Target, a thioredoxin from Flavobacteriaceae: MKSILITFIFLLVSICHGQNFNQEIQLENGKQFLLGKINLEGLQSDPYNAWFQSGFESYVVDKGMVSLFEKPLKDHYIKLFLGTWCGDSKREVPRFLKILEAAGFPSENIEIVALDRREGKVKTSPTFEEKGLNILRVPTMLFYKNGKEVNRIVESPIESLEEDILQIVHNRPYTPNYMQ

Starting design, a 69-residue minibinder: VSSSESERRAWRALDRLAERVLDGEDIDEEEVKEIQKGFTDEQKALYRLARGAFKRGEDEAFRELYAEQ

Modelled complex:
């Protein structure tokens, strides 16, 4: 009953977490946004590809900095919260994902969640990925090691995305924005 | 000069440059450009990290990272 039941419960929870990706909400003003779990396919679709593809293609990755963190980075899991309606997310998210690609970061080790903009629901997801994580700004990139959050990047980098990642994954002093 | 010897020369140049930065020396931009001519992107990034470490008083953290390279 003990081990077999626990394993069965874990399997059921895993199956229940197989959700649709890239759900889209239409606003009355003719605008739309992504909500809940998303992936690159969603970000590369109309109309999001306009800012995503432009930002991704134009960003010049700091390859020297990446070489200094790419190995320890692979021990981490990342939760990326964004708003496809948010200018800061539109700027930083393409850059961040290009950096992860340059680092060879496994696509299965990042969860990307798009948050609501509607009054009364701002910065929430219908499947509650943000719950308990204090997501007050977007984008927010949480870095986990061994199941525990070790640090986060909030809204924009302090130095650069690459240097901020380096500080976090090497466990150096790093104080996120709005945490002073 | 072989590529291995060229690489060792670049690392020695970086060792000296980083030490000067951590000692608080104000190094001329043209001199830095000349020293870095043979640097890899990684070595150039380590120089920038040494500058940041000096500004923030994080010399020990930088030295630990640098020693792993």
């Amino acid at each position: 009953m003990k081990s077999i039941l626990i394993t069965f419960i874990f399997l059921l929870v895993s199956i229940c977490h197989g959700q649709n990706f890239n759900q889209e909400i239409q606003l009355e003003n003719g605008k739309q946004f992504l909500l809940g779990k998303i992936n690159l396919e969603g970000l590369q679709s109309d109309p999001y590809n306009a800012w995503f593809q432009s930002g991704f293609e134009s960003y010049v990755v700091d390859k020297g900095m990446v070489s200094l963190f790419e190995k320890p980075l692979k021990d981490h899991y990342i939760k990326l919260f964004l708003g496809t309606w948010c200018g800061d997310s539109k700027r930083e998210v393409p850059r961040f994902l290009k950096i992860l690609e340059a680092a060879g970061f496994p696509s299965e080790n990042i969860e990307i969640v798009a948050l609501d903009r509607r009054e009364g629901k701002v910065k929430t997801s219908p499947t509650f990925e943000e719950k308990g994580l204090n997501i007050l700004r977007v984008p927010t990139m949480l870095f986990y090691k061994n199941g525990k959050e070790v640090n986060r990047i909030v809204e924009s980098p302090i130095e650069s995305l690459e240097e901020d990642i380096l500080q976090i994954v090497h466990n150096r002093p790093y104080t996120p924005n709005y945490m002073q | 000069v072989s590529s291995s010897e060229s690489e060792r020369r670049a690392w020695r140049a970086l060792d000296r440059l980083a030490e000067r930065v951590l000692d608080g020396e104000d190094i001329d931009e043209e001199e830095v450009k000349e020293i870095q001519k043979g640097f890899t992107d990684e070595q150039k990034a380590l120089y920038r990290l040494a500058r940041g470490a000096f500004k923030r008083g994080e010399d020990e953290a930088f030295r630990e990272l640098y020693a792993e390279q």

The site is a mostly helical patch of the target, made up of residues 62–65, Leu68 and a stretch from Glu159 to Pro173. It mixes hydrophobic side chains with charged ones. All structures and changes in binding described here come from computation, not measurement.

At the start, the binder's helix 3 makes most of the contact. Its Glu42 and Leu46 rest against the target's Leu68, Ala45 against Gly64 and Met65, and Leu49 against Met65, Glu163 and Leu166. Binder Arg48 forms a salt bridge with target Asp62, and binder Arg56 with Glu159 and Glu163. Further along the binder, Leu65 in helix 4 meets the target's His170, and the terminal Gln69 meets Leu68.

## Trial 1: E42R

Q: How would you characterise the binding outcome of E42R?

A: Binding is predicted to improve. Glu42, in the binder's helix 3, only leans against the target's Leu68. Arginine keeps that contact and adds hydrogen bonds to both the side chain and the backbone of target Ser67. The likely advantage is that its long stem can lie along the leucine while its tip donates hydrogen bonds, which a charged glutamate cannot do. The E42R design becomes the current lead.

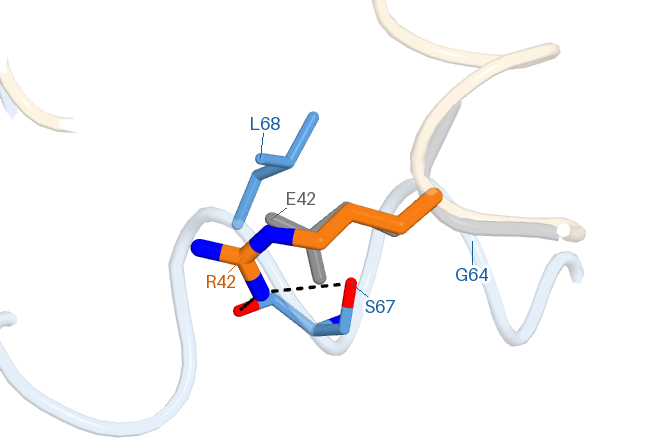
E42R beside target Gly64, Ser67 and Leu68, with the old side chain in gray, the new one in orange and target residues in blue. Throughout, dashed lines are the polar contacts of just the one model drawn; the text goes by what most predictions agree on, which may be fewer bonds.

## Trial 2: L14Y, E58R, E64R

Q: Would you keep the variant with L14Y, E58R and E64R, or drop it?

A: Drop it; predicted binding suffers badly. In the current lead, Leu14 in helix 1 and Glu64 in helix 4 have no lasting contact with the target, while Glu58 in helix 4 grazes its Gln167, Arg172 and Pro173. The variant cannot be placed reliably on the target. Turning two acids into arginines near the target's Arg172 may cause repulsion, but the three mutations cannot be judged separately.

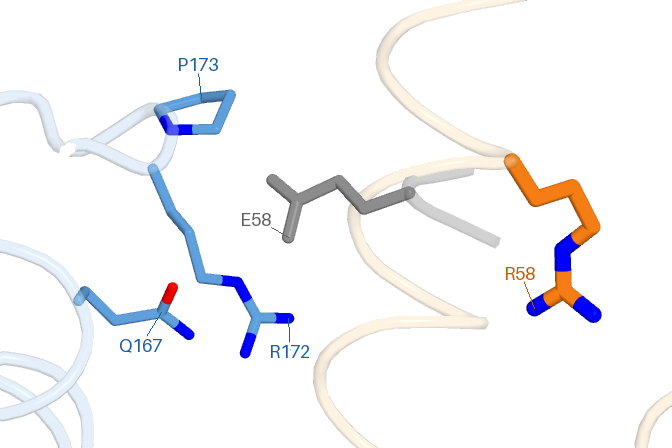
E58R overlaid on the earlier design's pose, with target Gln167, Arg172 and Pro173.

## Trial 3: A45Y, R48N, Q69V

Q: I'm thinking about A45Y, R48N and Q69V for the binder. Worth it?

A: Probably not; binding is predicted to fall steeply, and no dependable binding position emerges. In helix 3 of the current lead, Ala45 fits against the target's Gly64 and Met65, where a tyrosine may have too little room. Neutral asparagine cannot reproduce Arg48's salt bridge to target Asp62. Gln69 now only brushes target Leu68, so the helix 3 changes are the likelier causes, though neither is isolated. None of the three is kept.

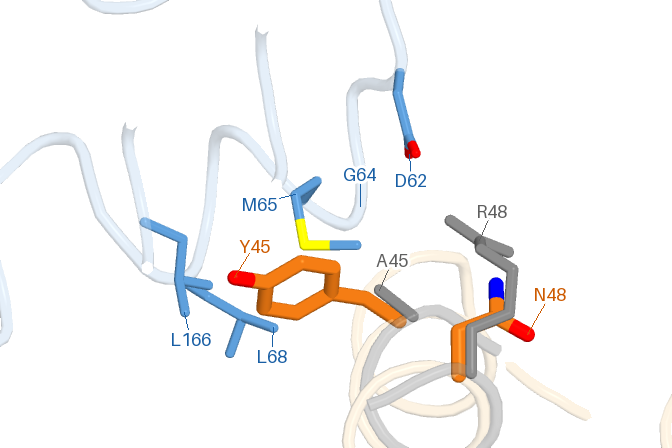
A45Y and R48N overlaid on the earlier design's pose, with target Asp62, Gly64, Met65, Leu68 and Leu166.

## Trial 4: Q43N

Q: I'm deciding whether to order the Q43N variant. Is it expected to bind better or worse than the current lead?

A: Much worse, according to the prediction. Gln43 sits in helix 3 without a stable target contact, yet shortening it by one carbon leaves the binder's placement uncertain. The contacts do not explain this. Asparagine is generally less comfortable in a helix than glutamine, so it might unsettle the segment carrying Arg42 and Leu46. Gln43 stays.

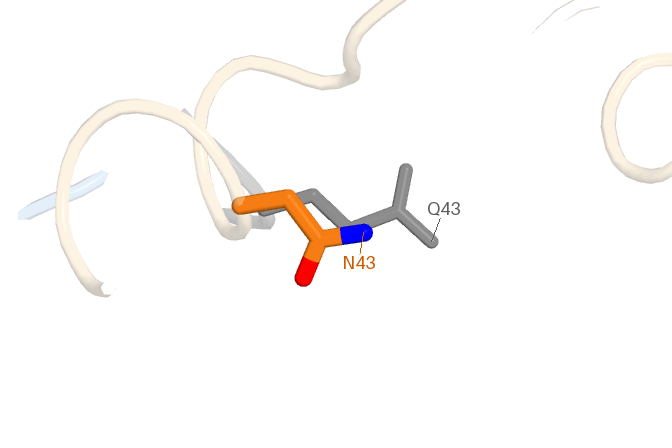
Q43N, with no target residue near enough to be drawn.

## Trial 5: F39M, T40S, L65F

Q: Quick sanity check on F39M, T40S and L65F: gain, loss, or wash?

A: A predicted gain. Binder positions 39 and 40 lie in a loop and make no regular target contact before or after. In helix 4, Leu65 touches only the target's His170, whereas Phe65 reaches Leu68, Leu166, His170 and Arg172. A broad ring plausibly suits this spot because it can cover leucines and lie against the flat groups of histidine and arginine.

Elsewhere, binder Lys55 gains a salt bridge to target Glu159, binder Ala61 settles against Pro173, and binder Arg56 no longer sits close to the like-charged Arg172. L65F is the most visible explanation, although it is not tested alone. All three mutations enter the current lead.

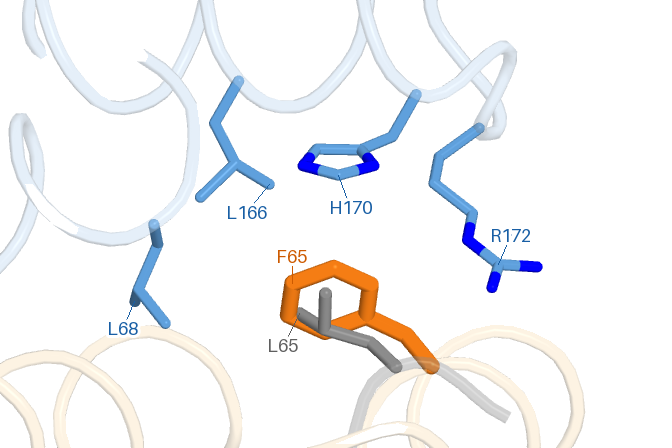
L65F among target Leu68, Leu166, His170 and Arg172.

## Trial 6: R12A

Q: What is the binding outcome of R12A?

A: Predicted binding is about the same. Position 12 is in the binder's helix 1, and neither arginine nor alanine engages the target from there. The long, charged side chain seems to add little to binding. With no gain on offer, the current lead retains Arg12.

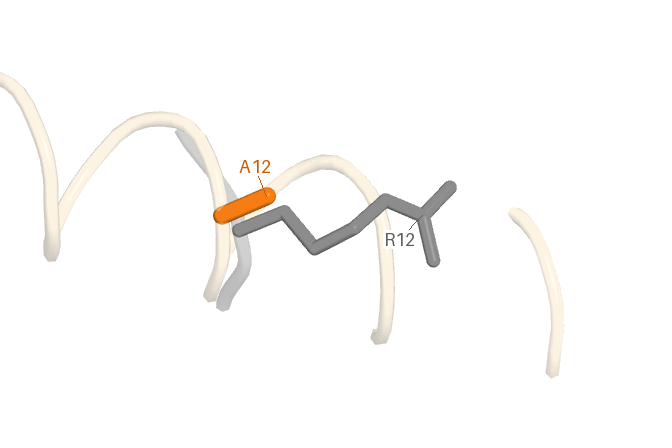
R12A, with no target residue within drawing range.

## Trial 7: F65M

Q: Should the F65M variant be kept or dropped?

A: Dropped; computed binding falls sharply. The binder's Phe65 spans the target's Leu68, Leu166, His170 and Arg172, but methionine manages only a glancing touch on Arg172. Both side chains are hydrophobic, so that property alone appears insufficient. This single mutation suggests that the ring's width and rigidity matter, and Phe65 remains.

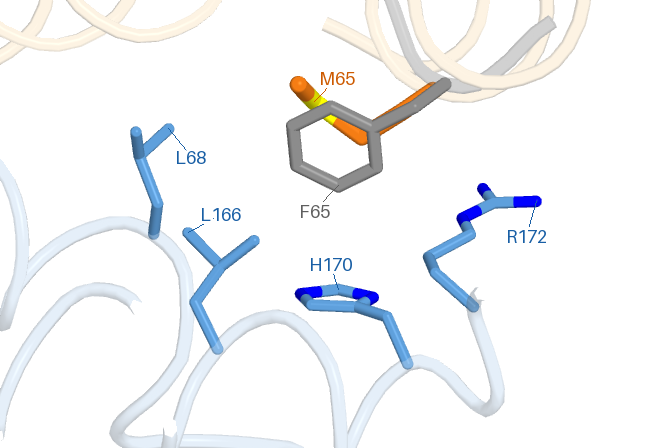
F65M with target Leu68, Leu166, His170 and Arg172.

## Trial 8: E64L

Q: What about E64L for the binder? Is it worth making?

A: Probably not; a large loss of binding is predicted. Neither glutamate nor leucine at this helix 4 position holds a contact with the target. The differences appear elsewhere: binder Lys55 loses its salt bridge to target Glu159, and binder Glu58 and Ala61 both come away from Pro173. Glu64 may help position helix 4, or offer a favorable charge in the neighbourhood of target Arg172, but the contacts establish neither. The glutamate is retained.

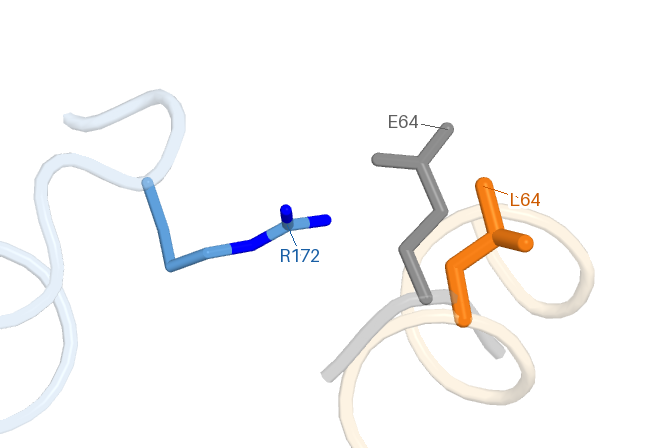
E64L with target Arg172.

## Trial 9: R56A

Q: If I order the R56A variant, should I expect it to bind better or worse than the current lead?

A: Worse; modelled binding drops. Arg56, in helix 3, forms salt bridges with the target's Glu159 and Glu163, and alanine has neither the reach nor the charge to replace them. Binder Lys55 also loses Glu159, and Phe65 loses target Leu68. The arginine thus seems both to complement the acidic patch and to steady other contacts. It stays in the current lead.

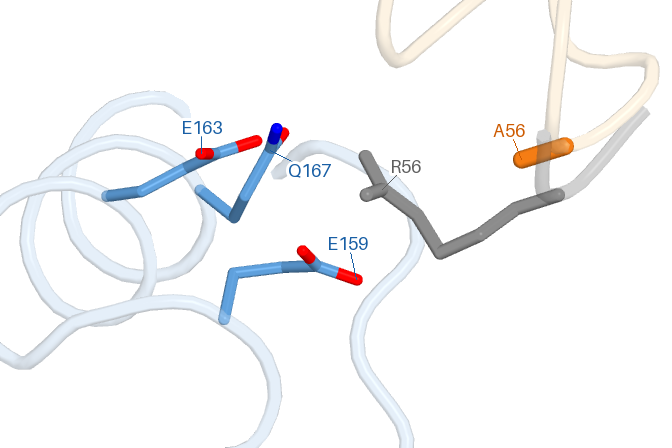
R56A with target Glu159, Glu163 and Gln167.

## Trial 10: G52H

Q: A quick check on G52H: is it a gain, a loss, or a wash?

A: A gain, as computed. Gly52, in helix 3, has no side chain and scarcely reaches the target's Glu163. Histidine lies against Glu159 and Glu163 and forms a hydrogen bond to the latter. It appears to fill vacant space with a polar ring suited to acidic neighbours, and replacing glycine may also firm up the helix. G52H joins the current lead.

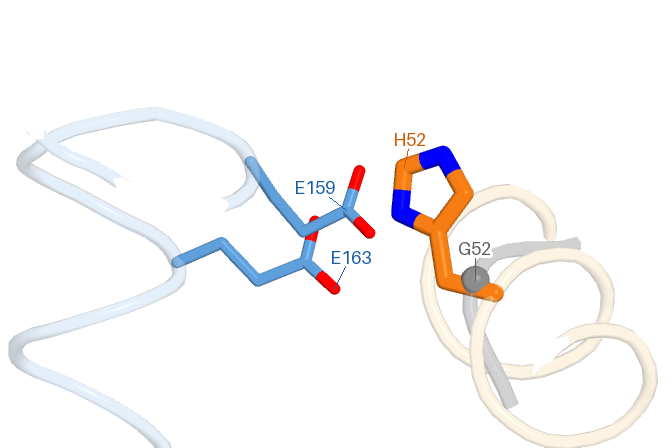
G52H beside target Glu159 and Glu163.

## Trial 11: E19R, E25D, H52R

Q: How do E19R, E25D and H52R together affect binding?

A: Predicted binding is severely impaired. Binder position 19, in helix 1, and position 25, in a loop, stay clear of the target. Arg52 forms salt bridges with the target's Glu159 and Glu163, but gives up histidine's close fit and hydrogen bond to Glu163. Those new bridges look favorable, so the contacts do not readily account for the loss. The ring may fit better, or the distant mutations may disturb the binder's fold. All three are discarded.

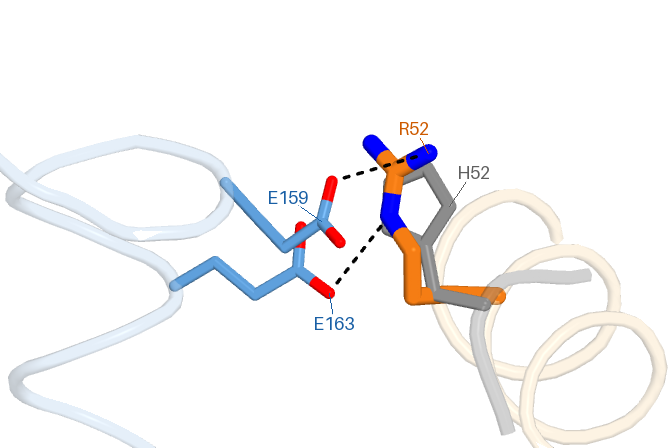
H52R beside target Glu159 and Glu163.

## Trial 12: R42F, R48Y, E58L

Q: Keep or drop the variant carrying R42F, R48Y and E58L?

A: Drop it; binding is predicted to suffer heavily, and the model finds no trustworthy arrangement of the complex. In the current lead, Arg42 hydrogen-bonds to the target's Ser67 backbone and rests on Leu68, Arg48 pairs with Asp62, and Glu58 lies against Pro173. Phenylalanine cannot make that hydrogen bond, nor tyrosine that salt bridge. Losing polar anchors along helix 3 is a plausible cause, though E58L in helix 4 may contribute.

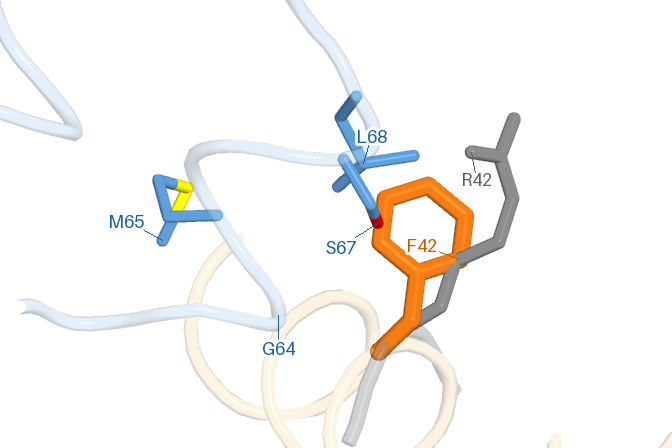
R42F overlaid on the earlier design's pose, with target Gly64, Met65, Ser67 and Leu68.

## Trial 13: D23A, F54Y, A61D

Q: I'm considering D23A, F54Y and A61D. Are they worth having?

A: Probably, yes; a gain in binding is predicted. Binder positions 23, in helix 1, and 54, in helix 3, have no settled target contact in either form. In helix 4, Ala61 touches the target's Pro173 and makes a backbone hydrogen bond to Arg172. Asp61 trades that bond for a salt bridge with Arg172, and sits against both Arg172 and Pro173.

Although binder Phe65 loses touch with target Leu68, the new charge pairing may outweigh that. A61D is the likeliest contributor, but the gain belongs to the set, and all three pass into the current lead.

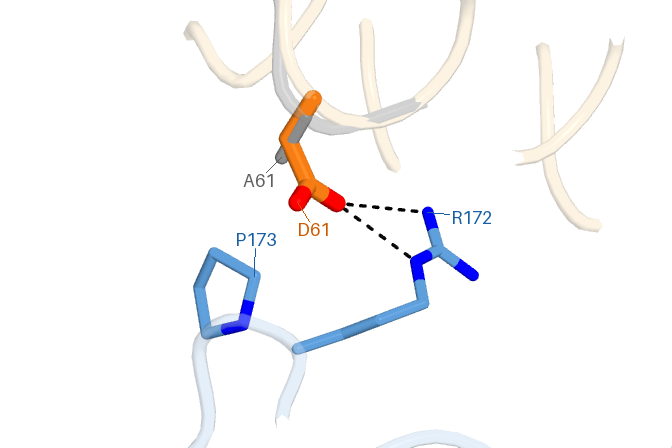
A61D beside target Arg172 and Pro173.

## Trial 14: R48K, L49R, F65Y

Q: Before I order the variant with R48K, L49R and F65Y, is it likely to bind better or worse than the current lead?

A: Far worse in the prediction, with no clear placement on the target. In the current lead, Arg48 bridges to target Asp62, Leu49 nestles against Met65, Glu163 and Leu166, and Phe65 covers Leu166, His170 and Arg172. Lysine keeps the charge at 48 with shorter reach, and tyrosine adds a hydroxyl to the ring at 65. L49R looks the most disruptive, since it puts a charge into a largely hydrophobic contact, but it is not isolated. The current lead stands.

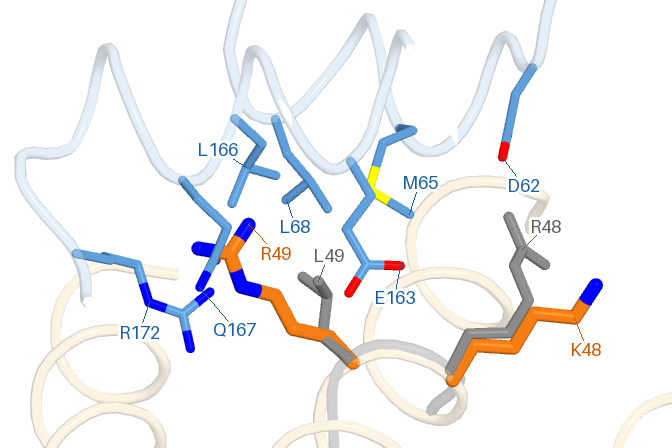
L49R and R48K overlaid on the earlier design's pose, with target residues including Asp62, Met65, Glu163 and Leu166.

## Trial 15: L49R, E58F, F62W

Q: Sanity check on L49R, E58F and F62W: gain, loss, or wash?

A: A large predicted loss, with the binder in a different pose. Arg49 holds none of leucine's contacts with the target's Met65, Glu163 and Leu166, and Phe58 loses glutamate's contact with Pro173. In helix 4, Phe62 only skims target Arg172, while Trp62 lands on Leu68 instead. Both variants containing L49R fare poorly, which suggests that this position needs to be hydrophobic, though each includes other mutations. This set is not adopted.

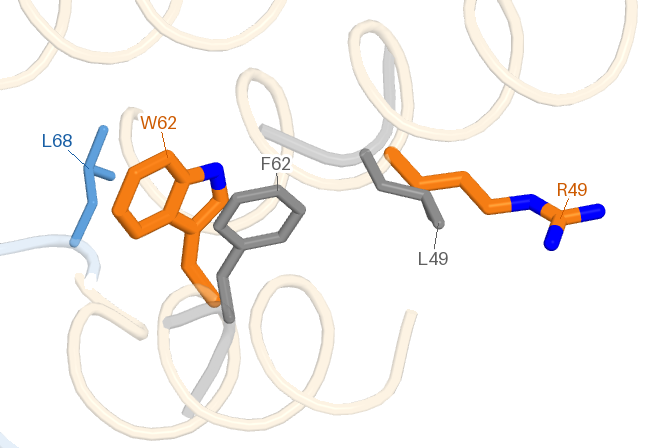
L49R and F62W with target Leu68, the old binder overlaid on the new pose.

## The resulting design

The best design overall is the one from trial 13: VSSSESERRAWRALDRLAERVLAGEDIDEEEVKEIQKGMSDRQKALYRLARHAYKRGEDEDFREFYAEQ

It carries D23A, F39M, T40S, E42R, G52H, F54Y, A61D and L65F. It is predicted to bind far better than the starting design, and its interface is modelled with confidence.

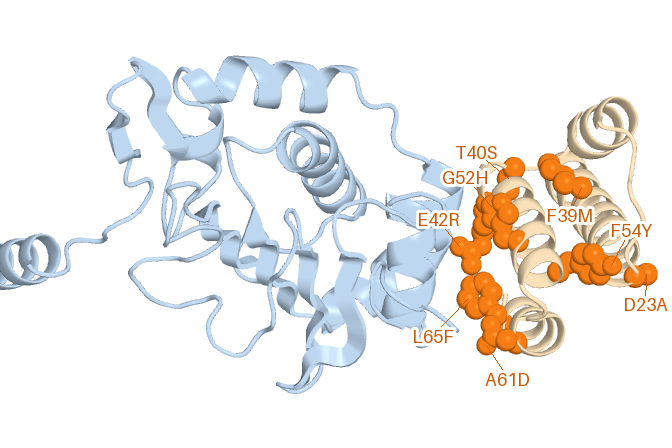
The whole final complex, with the target in pale blue, the binder in pale orange and side chains that differ from the start as orange spheres.

## What this target wants

The predictions favor a hydrophobic centre bordered by matched polar contacts. On the binder's helix 3, that means arginine at 42 to hydrogen-bond with target Ser67, a small residue at 45 against Gly64 and Met65, and leucines at 46 and 49 to cover Leu68, Met65 and Leu166. The target's acids are met by Arg48 at Asp62, and by His52, Lys55 and Arg56 at the Glu159 and Glu163 patch.

On helix 4, the predictions favor phenylalanine at 65 against target Leu166, His170 and Arg172, with Asp61 pairing with Arg172 and Glu58 resting on Pro173. Single mutations support Arg42, His52, Arg56 and Phe65 most directly; the other preferences rest on contacts and combined changes.

The predictions disfavor methionine at binder position 65 and alanine at 56. Less certainly, they argue against bulk at 45, a charge at 49 and replacing Arg48 or Glu58. They also favor keeping Gln43 and Glu64, whose replacements are computed to cost much binding even though neither holds a direct contact with the target.